User: The target is a glutaredoxin-like protein from Candida: MQESSSDNMISMLTLKTITRGICNQARFKSTVSLKFFTKANCMLCTNANEILQQAISSPTVDQINLDLTKIDIMDPKNKEWFDKYCYDAPVLHIESPQDKVLKKHMHYFDKKQLVKDFQELESRNEST

The starting nanobody, numbered sequentially along its chain, is: QVQLVESGGGSVQAGGSLRLSCVASGDFPGLKLLGWFRQAPGKEREGVAALRKREGDTYYADSVKGRFTVSLDNAKNTVYLQMNSLKPEDTALYYCAADKVFSSGAFEPINYEYWGQGTQVTVSA

Here is the predicted structure of the unmutated complex.
Amino acid sequence: MQESSSDNMISMLTLKTITRGICNQARFKSTVSLKFFTKANCMLCTNANEILQQAISSPTVDQINLDLTKIDIMDPKNKEWFDKYCYDAPVLHIESPQDKVLKKHMHYFDKKQLVKDFQELESRNEST
Amino acid sequence: QVQLVESGGGSVQAGGSLRLSCVASGDFPGLKLLGWFRQAPGKEREGVAALRKREGDTYYADSVKGRFTVSLDNAKNTVYLQMNSLKPEDTALYYCAADKVFSSGAFEPINYEYWGQGTQVTVSA
């Protein structure tokens, strides 16, 4: 199984790997996919990450399968994201299993709203 | 807080084996992602292997697949990297890393909050 281990294929391989031993049950287990767009020397980004970590560490969120990927928009390999968000970082995407952006948070994060969104999207994925 | 301490580095001839250990202290139960990285002089730090702690899934860089194995001993709060069939290009400072949230970007250093100090691995031709 020669799969790239550093890109979006990990999410697809992770789903297949997770379901290897418990096929039916694992296929209904949803992951809330998060992408956090950030840059160095950005106090808004540092503050937003702190709030994001507080939301992730909340007892009500601990049960949710989260996949958090941080993207440094100043890294040359991330030029597409630099072009999109250079004036808007920090940005958080909450995405569907099909990589569609369902929620977007920008600039200042709110812990209660983040927790609410994580719970809502987990509930939708499991029921639909 | 989590502290990570690596051990098991050293010198070996090509074709040899080493096992690295990483002992975690502090909030080990709160960790969800464990990883091994390496950095050779003049190169960027690169992901080598990762383990999703609770689920047990393992991930490997293409350059080490079939030669390296990551494993976990929960009772000892210890992550291992078994390195077999070592090559000179495996020479690097090896780091243990961990995070409280899983990431599918498990080979990117930005996704890890906690890091060890590193242990040197040197593979001579």
């Amino acid at each position: 199984m020669q799969e790239s281990s550093s890109d979006n294929m990990i999410s697809m391989l992770t789903l297949k790997t997770i379901t290897r031993g418990i096929c039916n049950q694992a296929r209904f287990k949803s992951t809330v996919s998060l992408k956090f767009f950030t840059k160095a020397n950005c106090m808004l980004c540092t503050n937003a990450n702190e709030i994001l970590q507080q939301a992730i560490s909340s007892p009500t969120v601990d049960q949710i399968n989260l996949d958090l990927t941080k993207i440094d928009i100043m890294d040359p390999k991330n030029k597409e994201w630099f072009d999109k968000y250079c004036y808007d970082a920090p940005v958080l995407h909450i995405e569907s299993p099909q990589d569609k952006v369902l929620k977007k948070h920008m600039h200042y994060f709110d812990k209660k709203q983040l927790v609410k969104d994580f719970q809502e999207l987990e509930s939708r994925n499991e029921s639909t | 807080q989590v502290q990570l301490v690596e051990s098991g580095g050293g010198s070996v001839q090509a074709g040899g084996s080493l096992r690295l250990s990483c002992v975690a202290s502090g909030d080990f139960p709160g960790l969800k992602l464990l990883g091994w990285f390496r950095q050779a002089p003049g190169k960027e730090r690169e992901g080598v292997a990762a383990l999703r702690k609770r689920e047990g899934d393992t991930y490997y860089a293409d350059s080490v697949k079939g030669r390296f194995t990551v494993s976990l001993d929960n009772a000892k709060n210890t992550v291992y990297l078994q390195m077999n069939s070592l090559k000179p290009e495996d020479t690097a400072l090896y780091y243990c890393a961990a995070d409280k949230v899983f990431s599918s970007g498990a080979f990117e250093p930005i996704n890890y909050e906690y890091w060890g100090q590193g242990t040197q691995v040197t593979v001579s031709a």

Reply: Nothing here is measured in a lab; structures and outcomes alike are computed predictions.

User: Is the nanobody's Glu113Asp mutant worth pursuing for binding?

Reply: No, it is predicted to bind far worse than the starting design. Glu113, in the CDR3 loop, has no lasting contact with the target, and aspartate keeps its charge on a shorter side chain. Yet the mutant has no reliable placement on the target, a loss the contacts don't explain.

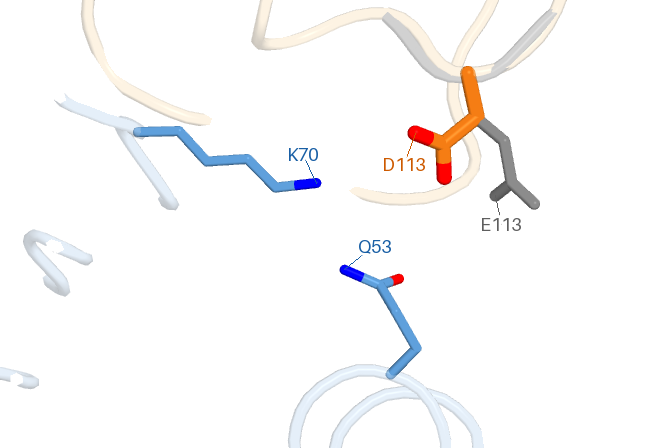
Glu113Asp is overlaid on the earlier pose near the target's Gln53 and Lys70, with the old side chain gray, the new one orange and target residues blue. Throughout, dashed lines are the polar contacts of just the one model drawn; a bond that most other predictions lack is treated as absent in the text.

User: Would Asn111His bind less well than the best design so far?

Reply: Yes, far less well, by prediction. Asn111 in CDR3 hydrogen-bonds to the backbone of the target's Lys70, on a strand. With histidine, the complex becomes uncertain. A backbone partner offers little flexibility, so the bulkier ring may be unable to reproduce the small amide's bond.

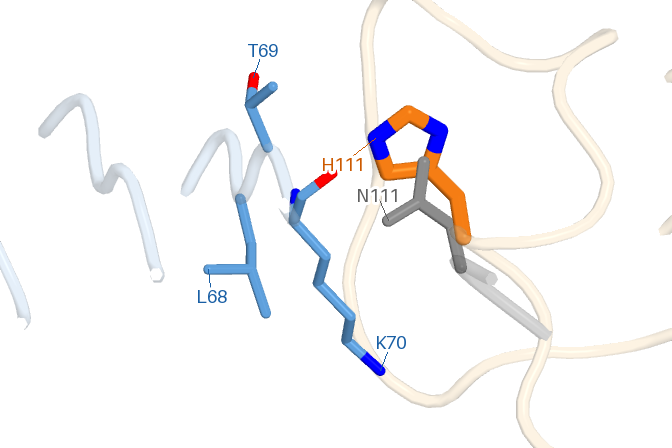
Asn111His is shown with the target's Leu68, Thr69 and Lys70.

User: Could Asp57Thr boost affinity?

Reply: No, predicted binding drops sharply. The nanobody's Asp57 sits in CDR2 and makes no persistent target contact. Threonine removes a negative charge and adds a branch close to the backbone, and no dependable complex emerges. There is no lost contact to account for this.

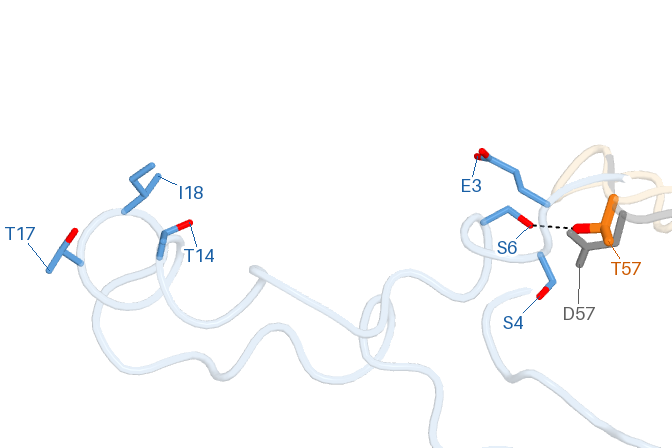
Asp57Thr is shown with the target's Glu3, Ser4, Ser6, Thr14, Thr17 and Ile18.

User: Is Lys32Asn/Tyr59Gln/Phe107Gln worth pursuing?

Reply: No, its computed binding is far worse. Lys32 in CDR1 forms a salt bridge with the target's helical Asp62 and hydrogen-bonds to its backbone. Phe107 in CDR3 rests against the target's Ser5, while Tyr59 in CDR2 has no regular partner. The mutant finds no convincing position. Neutral asparagine cannot keep the salt bridge, which is a plausible cause, but any of the replacements could contribute.

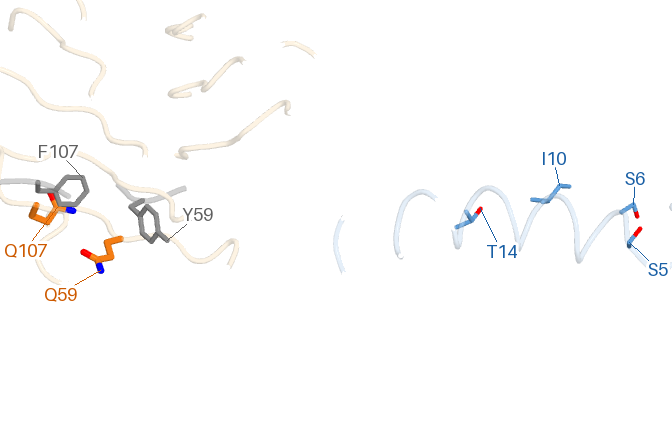
Tyr59Gln and Phe107Gln are shown with the target's Ser5, Ser6, Ile10 and Thr14.

User: Would Asp57His bind less well than the best design so far?

Reply: Yes, it is expected to bind far less well, and its placement is unreliable. Histidine and threonine differ greatly in shape, but both remove the charge. Since Asp57 has no stable target partner, its carboxylate may matter indirectly, perhaps by organizing CDR2.

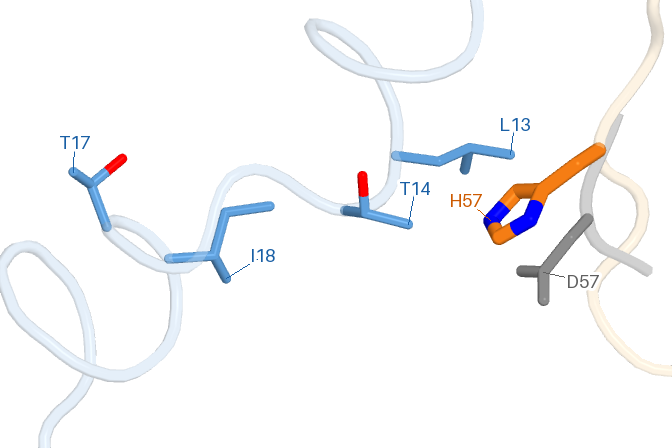
Asp57His is shown with the target's Leu13, Thr14, Thr17 and Ile18.

User: Could Ser103His strengthen binding?

Reply: No, it is predicted to weaken binding greatly. Ser103 in CDR3 hydrogen-bonds to the backbone of the target's Leu68 and to Thr69, both on the strand. With histidine, the prediction settles on no clear arrangement. A small hydroxyl can tuck in against a strand where a ring probably cannot.

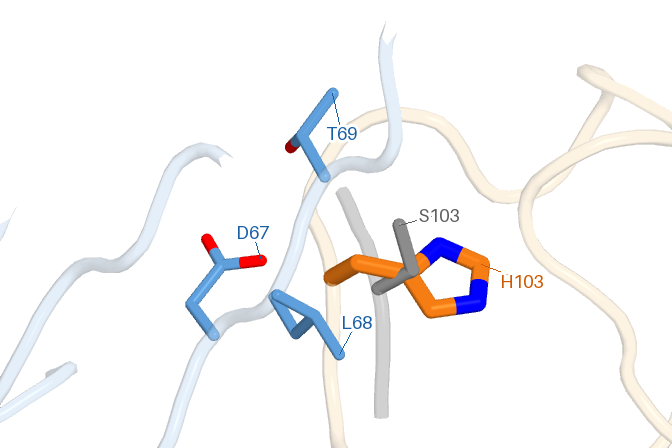
Ser103His is shown with the target's Asp67, Leu68 and Thr69.

User: Is Arg52Glu worth pursuing for binding?

Reply: No, it is modelled as a far worse binder, with no trustworthy docking. Arg52 in CDR2 only grazes the target's Asn65 and Leu66, where a loop leads into the strand. Those light contacts hardly explain so large a loss, though reversing the charge could be unfavorable near the target's acidic Asp62 and Asp67.

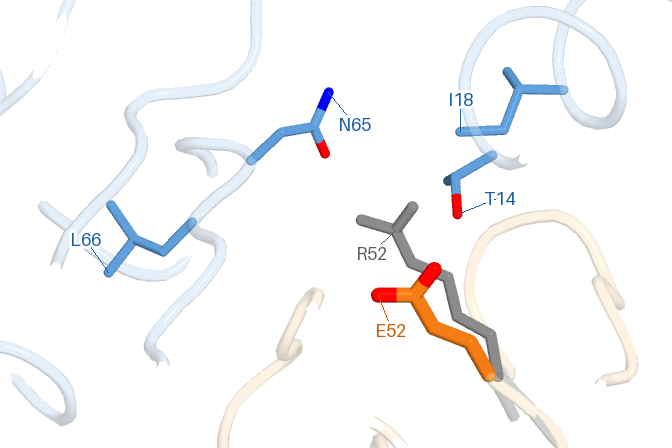
Arg52Glu is overlaid on the earlier pose with the target's Thr14, Ile18, Asn65 and Leu66.

User: Would Arg54Asn/Phe102Tyr/Ile110Glu bind less well than the best design so far?

Reply: Yes, far less well in the prediction. Arg54 in CDR2 brushes the target's Asp62 and Asn65. In CDR3, Phe102 lies against the target's Asp67 and pairs backbone to backbone with Leu68, while Ile110 nestles against Lys70 and Asp72. The mutant has no well-defined complex. It loses a positive charge, adds a ring hydroxyl and puts an acid near the target's Asp72, and these effects cannot be separated.

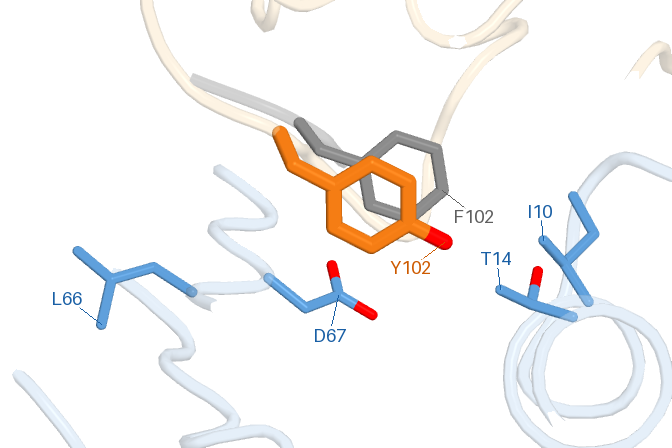
Phe102Tyr is overlaid on the earlier pose with the target's Ile10, Thr14, Leu66 and Asp67.

User: Could Ile110Gln improve affinity?

Reply: No, computed binding falls steeply, and the nanobody's position becomes uncertain. Although the target's Lys70 and Asp72 have charged tips, their side chains also offer carbon surface. Isoleucine probably covers that surface better than a flexible, polar glutamine does.

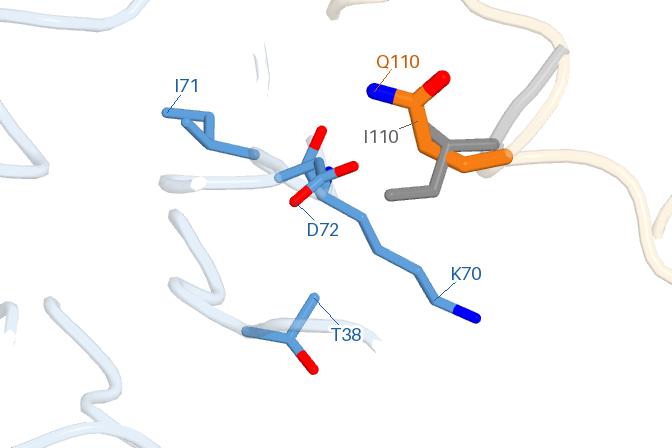
Ile110Gln is overlaid on the earlier pose with the target's Thr38, Lys70, Ile71 and Asp72.

User: Is Arg52Asn worth pursuing?

Reply: No, predicted binding is far worse, with no credible placement. Asparagine is neutral, so repulsion from an added acid cannot be the whole explanation at this position. Arginine's reach or positive charge seems to matter more than its faint contact with the target's Asn65 and Leu66 suggests.

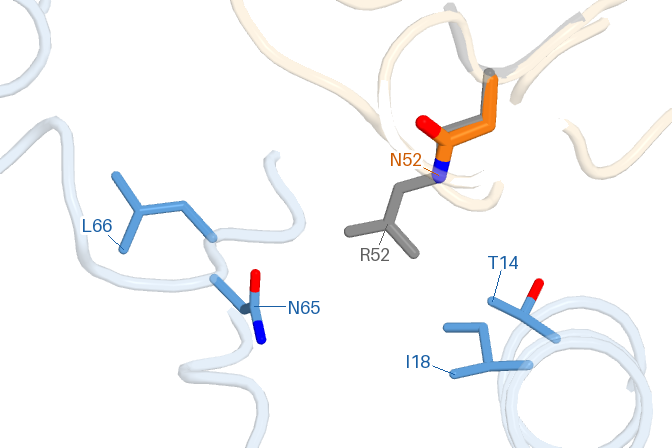
Arg52Asn is overlaid on the earlier pose with the target's Thr14, Ile18, Asn65 and Leu66.

User: Would Gly30Ser/Ala106Tyr/Glu113Asp bind less well than the best design so far?

Reply: No, it is predicted to bind better, and it becomes the best design so far. The nanobody shifts on the target, and Asp113 forms a salt bridge with the target's Lys70 that Glu113 lacks. Positions 30 in CDR1 and 106 in CDR3 hold no lasting target contact before or after. Because Glu113Asp alone fares so poorly, the gain appears to depend on one or both of its companions, perhaps through a change in loop shape. All three replacements carry forward.

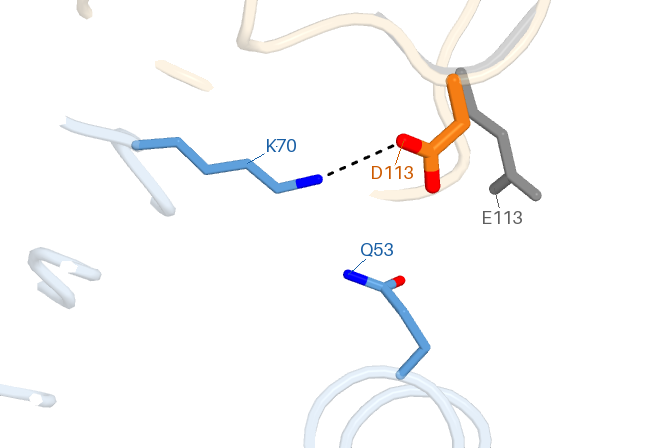
Glu113Asp is shown with the target's Gln53 and Lys70.

User: Could adding Arg52Ser/Phe102Ile/Asn111Ile boost affinity?

Reply: No, it is predicted to reduce binding greatly, leaving no dependable complex. In the best design so far, Arg52 hydrogen-bonds to the target's Asn65, Phe102 pairs with the backbone of Leu68, and Asn111 bonds to the backbone of Lys70. Serine lacks arginine's reach, and isoleucine's side chain cannot hydrogen-bond at 111. At 102, isoleucine could in principle keep the backbone pairing, but it removes the ring. No single replacement can be assigned the loss.

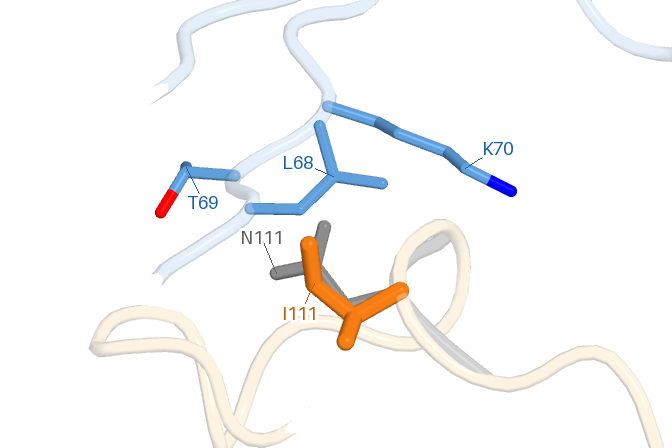
Asn111Ile is overlaid on the earlier pose with the target's Leu68, Thr69 and Lys70.

User: Is Ile110Thr worth pursuing for binding?

Reply: No, it is expected to bind far worse than the best design so far, and its docking is uncertain. Threonine keeps isoleucine's branching but is smaller and more polar. Together with the glutamine result, this suggests that the target's Lys70 and Asp72 need a sizeable nonpolar side chain against them.

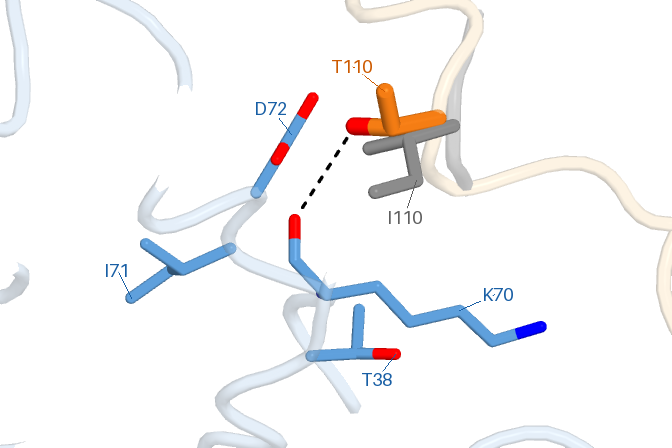
Ile110Thr is shown with the target's Thr38, Lys70, Ile71 and Asp72.

User: Would Asn111Glu bind less well than the best design so far?

Reply: Yes, modelled binding is far weaker, with no clear position on the target. An acid might seem suited to the target's Lys70, but Asn111 bonds to that residue's backbone. Glutamate is longer and normally cannot donate a hydrogen bond. Every replacement tried here gives up the short amide, which seems to be what fits.

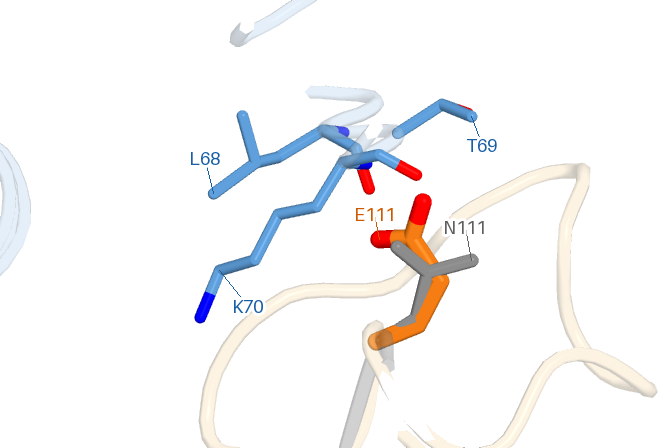
Asn111Glu is overlaid on the earlier pose with the target's Leu68, Thr69 and Lys70.

User: Could Asp99Ser strengthen binding?

Reply: Yes, it is predicted to, and the replacement is kept in the new best design so far. Position 99 lies at the start of CDR3, and neither aspartate nor serine makes a sustained target contact there, so contacts don't explain the gain. Removing the charge may help the loop adopt its bound shape.

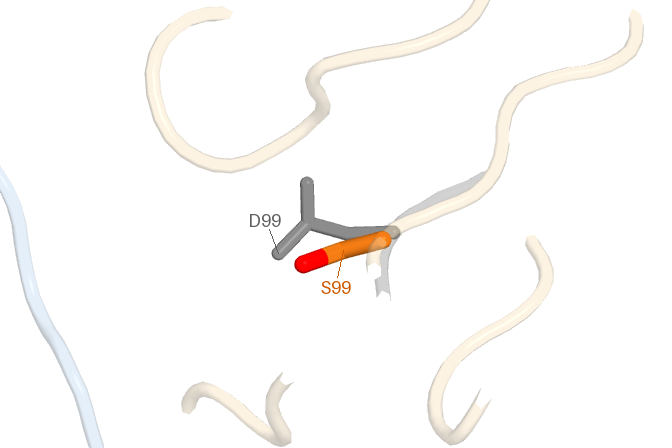
Asp99Ser is shown with no target residue close enough to be drawn.

User: Is Ser103Leu worth pursuing?

Reply: No, its predicted binding is far worse than that of the best design so far. Ser103 still hydrogen-bonds to the backbone of the target's Leu68, whereas the leucine mutant has no reliable placement. Like histidine, leucine is larger and lacks the hydroxyl, so crowding, loss of the bond or both may be responsible.

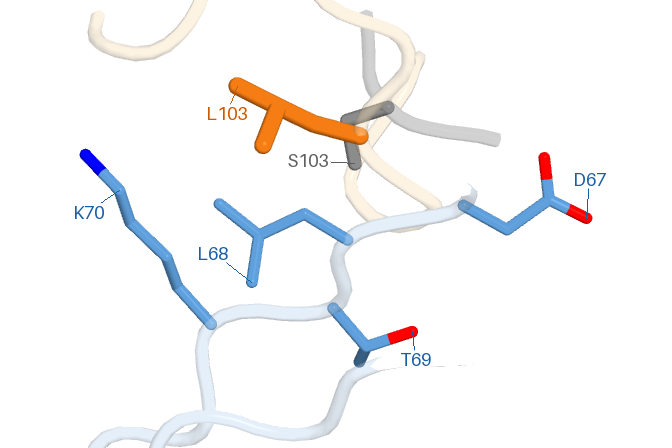
Ser103Leu is shown with the target's Asp67, Leu68, Thr69 and Lys70.

User: Which design is best overall?

Reply: Gly30Ser/Asp99Ser/Ala106Tyr/Glu113Asp has a confidently modelled interface and is predicted to bind far better than the start. Its sequence is: QVQLVESGGGSVQAGGSLRLSCVASGDFPSLKLLGWFRQAPGKEREGVAALRKREGDTYYADSVKGRFTVSLDNAKNTVYLQMNSLKPEDTALYYCAASKVFSSGYFEPINYDYWGQGTQVTVSA

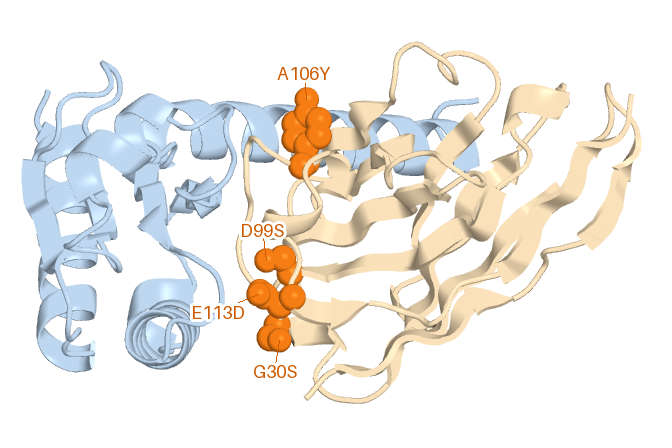
The whole final complex shows the target in pale blue, the nanobody in pale orange and side chains that differ from the start as orange spheres.

User: What does this target want from a binder?

Reply: The predictions favor a CDR3 that lies along the target's strand from Leu66 to Asp72. Nonpolar side chains supply the packing: Val101 against the target's Ile56, Leu66 and Leu68, Phe102 against Asp67, and Ile110 against Lys70 and Asp72. Phe102 also pairs with the backbone of Leu68. Small polar side chains supply hydrogen bonds: Ser103 to the Leu68 backbone, Ser104 to Asp67, and Asn111 to the Lys70 backbone.

Complementary charges surround this core. The nanobody's Lys32 and Arg54 pair with the target's Asp62, Glu108 with Lys77, and Asp113 with Lys70. Val101, Ser104 and Glu108 are never varied, and Lys32, Arg54 and Phe102 change only in combinations, so their case rests mainly on modelled contacts.

The predictions also favor serine at 99, and aspartate at 113 when accompanied by Ser30 and Tyr106. They argue against bulk at 103, polar side chains at 110 and replacing the amide at 111. They likewise disfavor giving up the nanobody's Arg52 or Asp57, even though neither holds a steady target contact in the final design.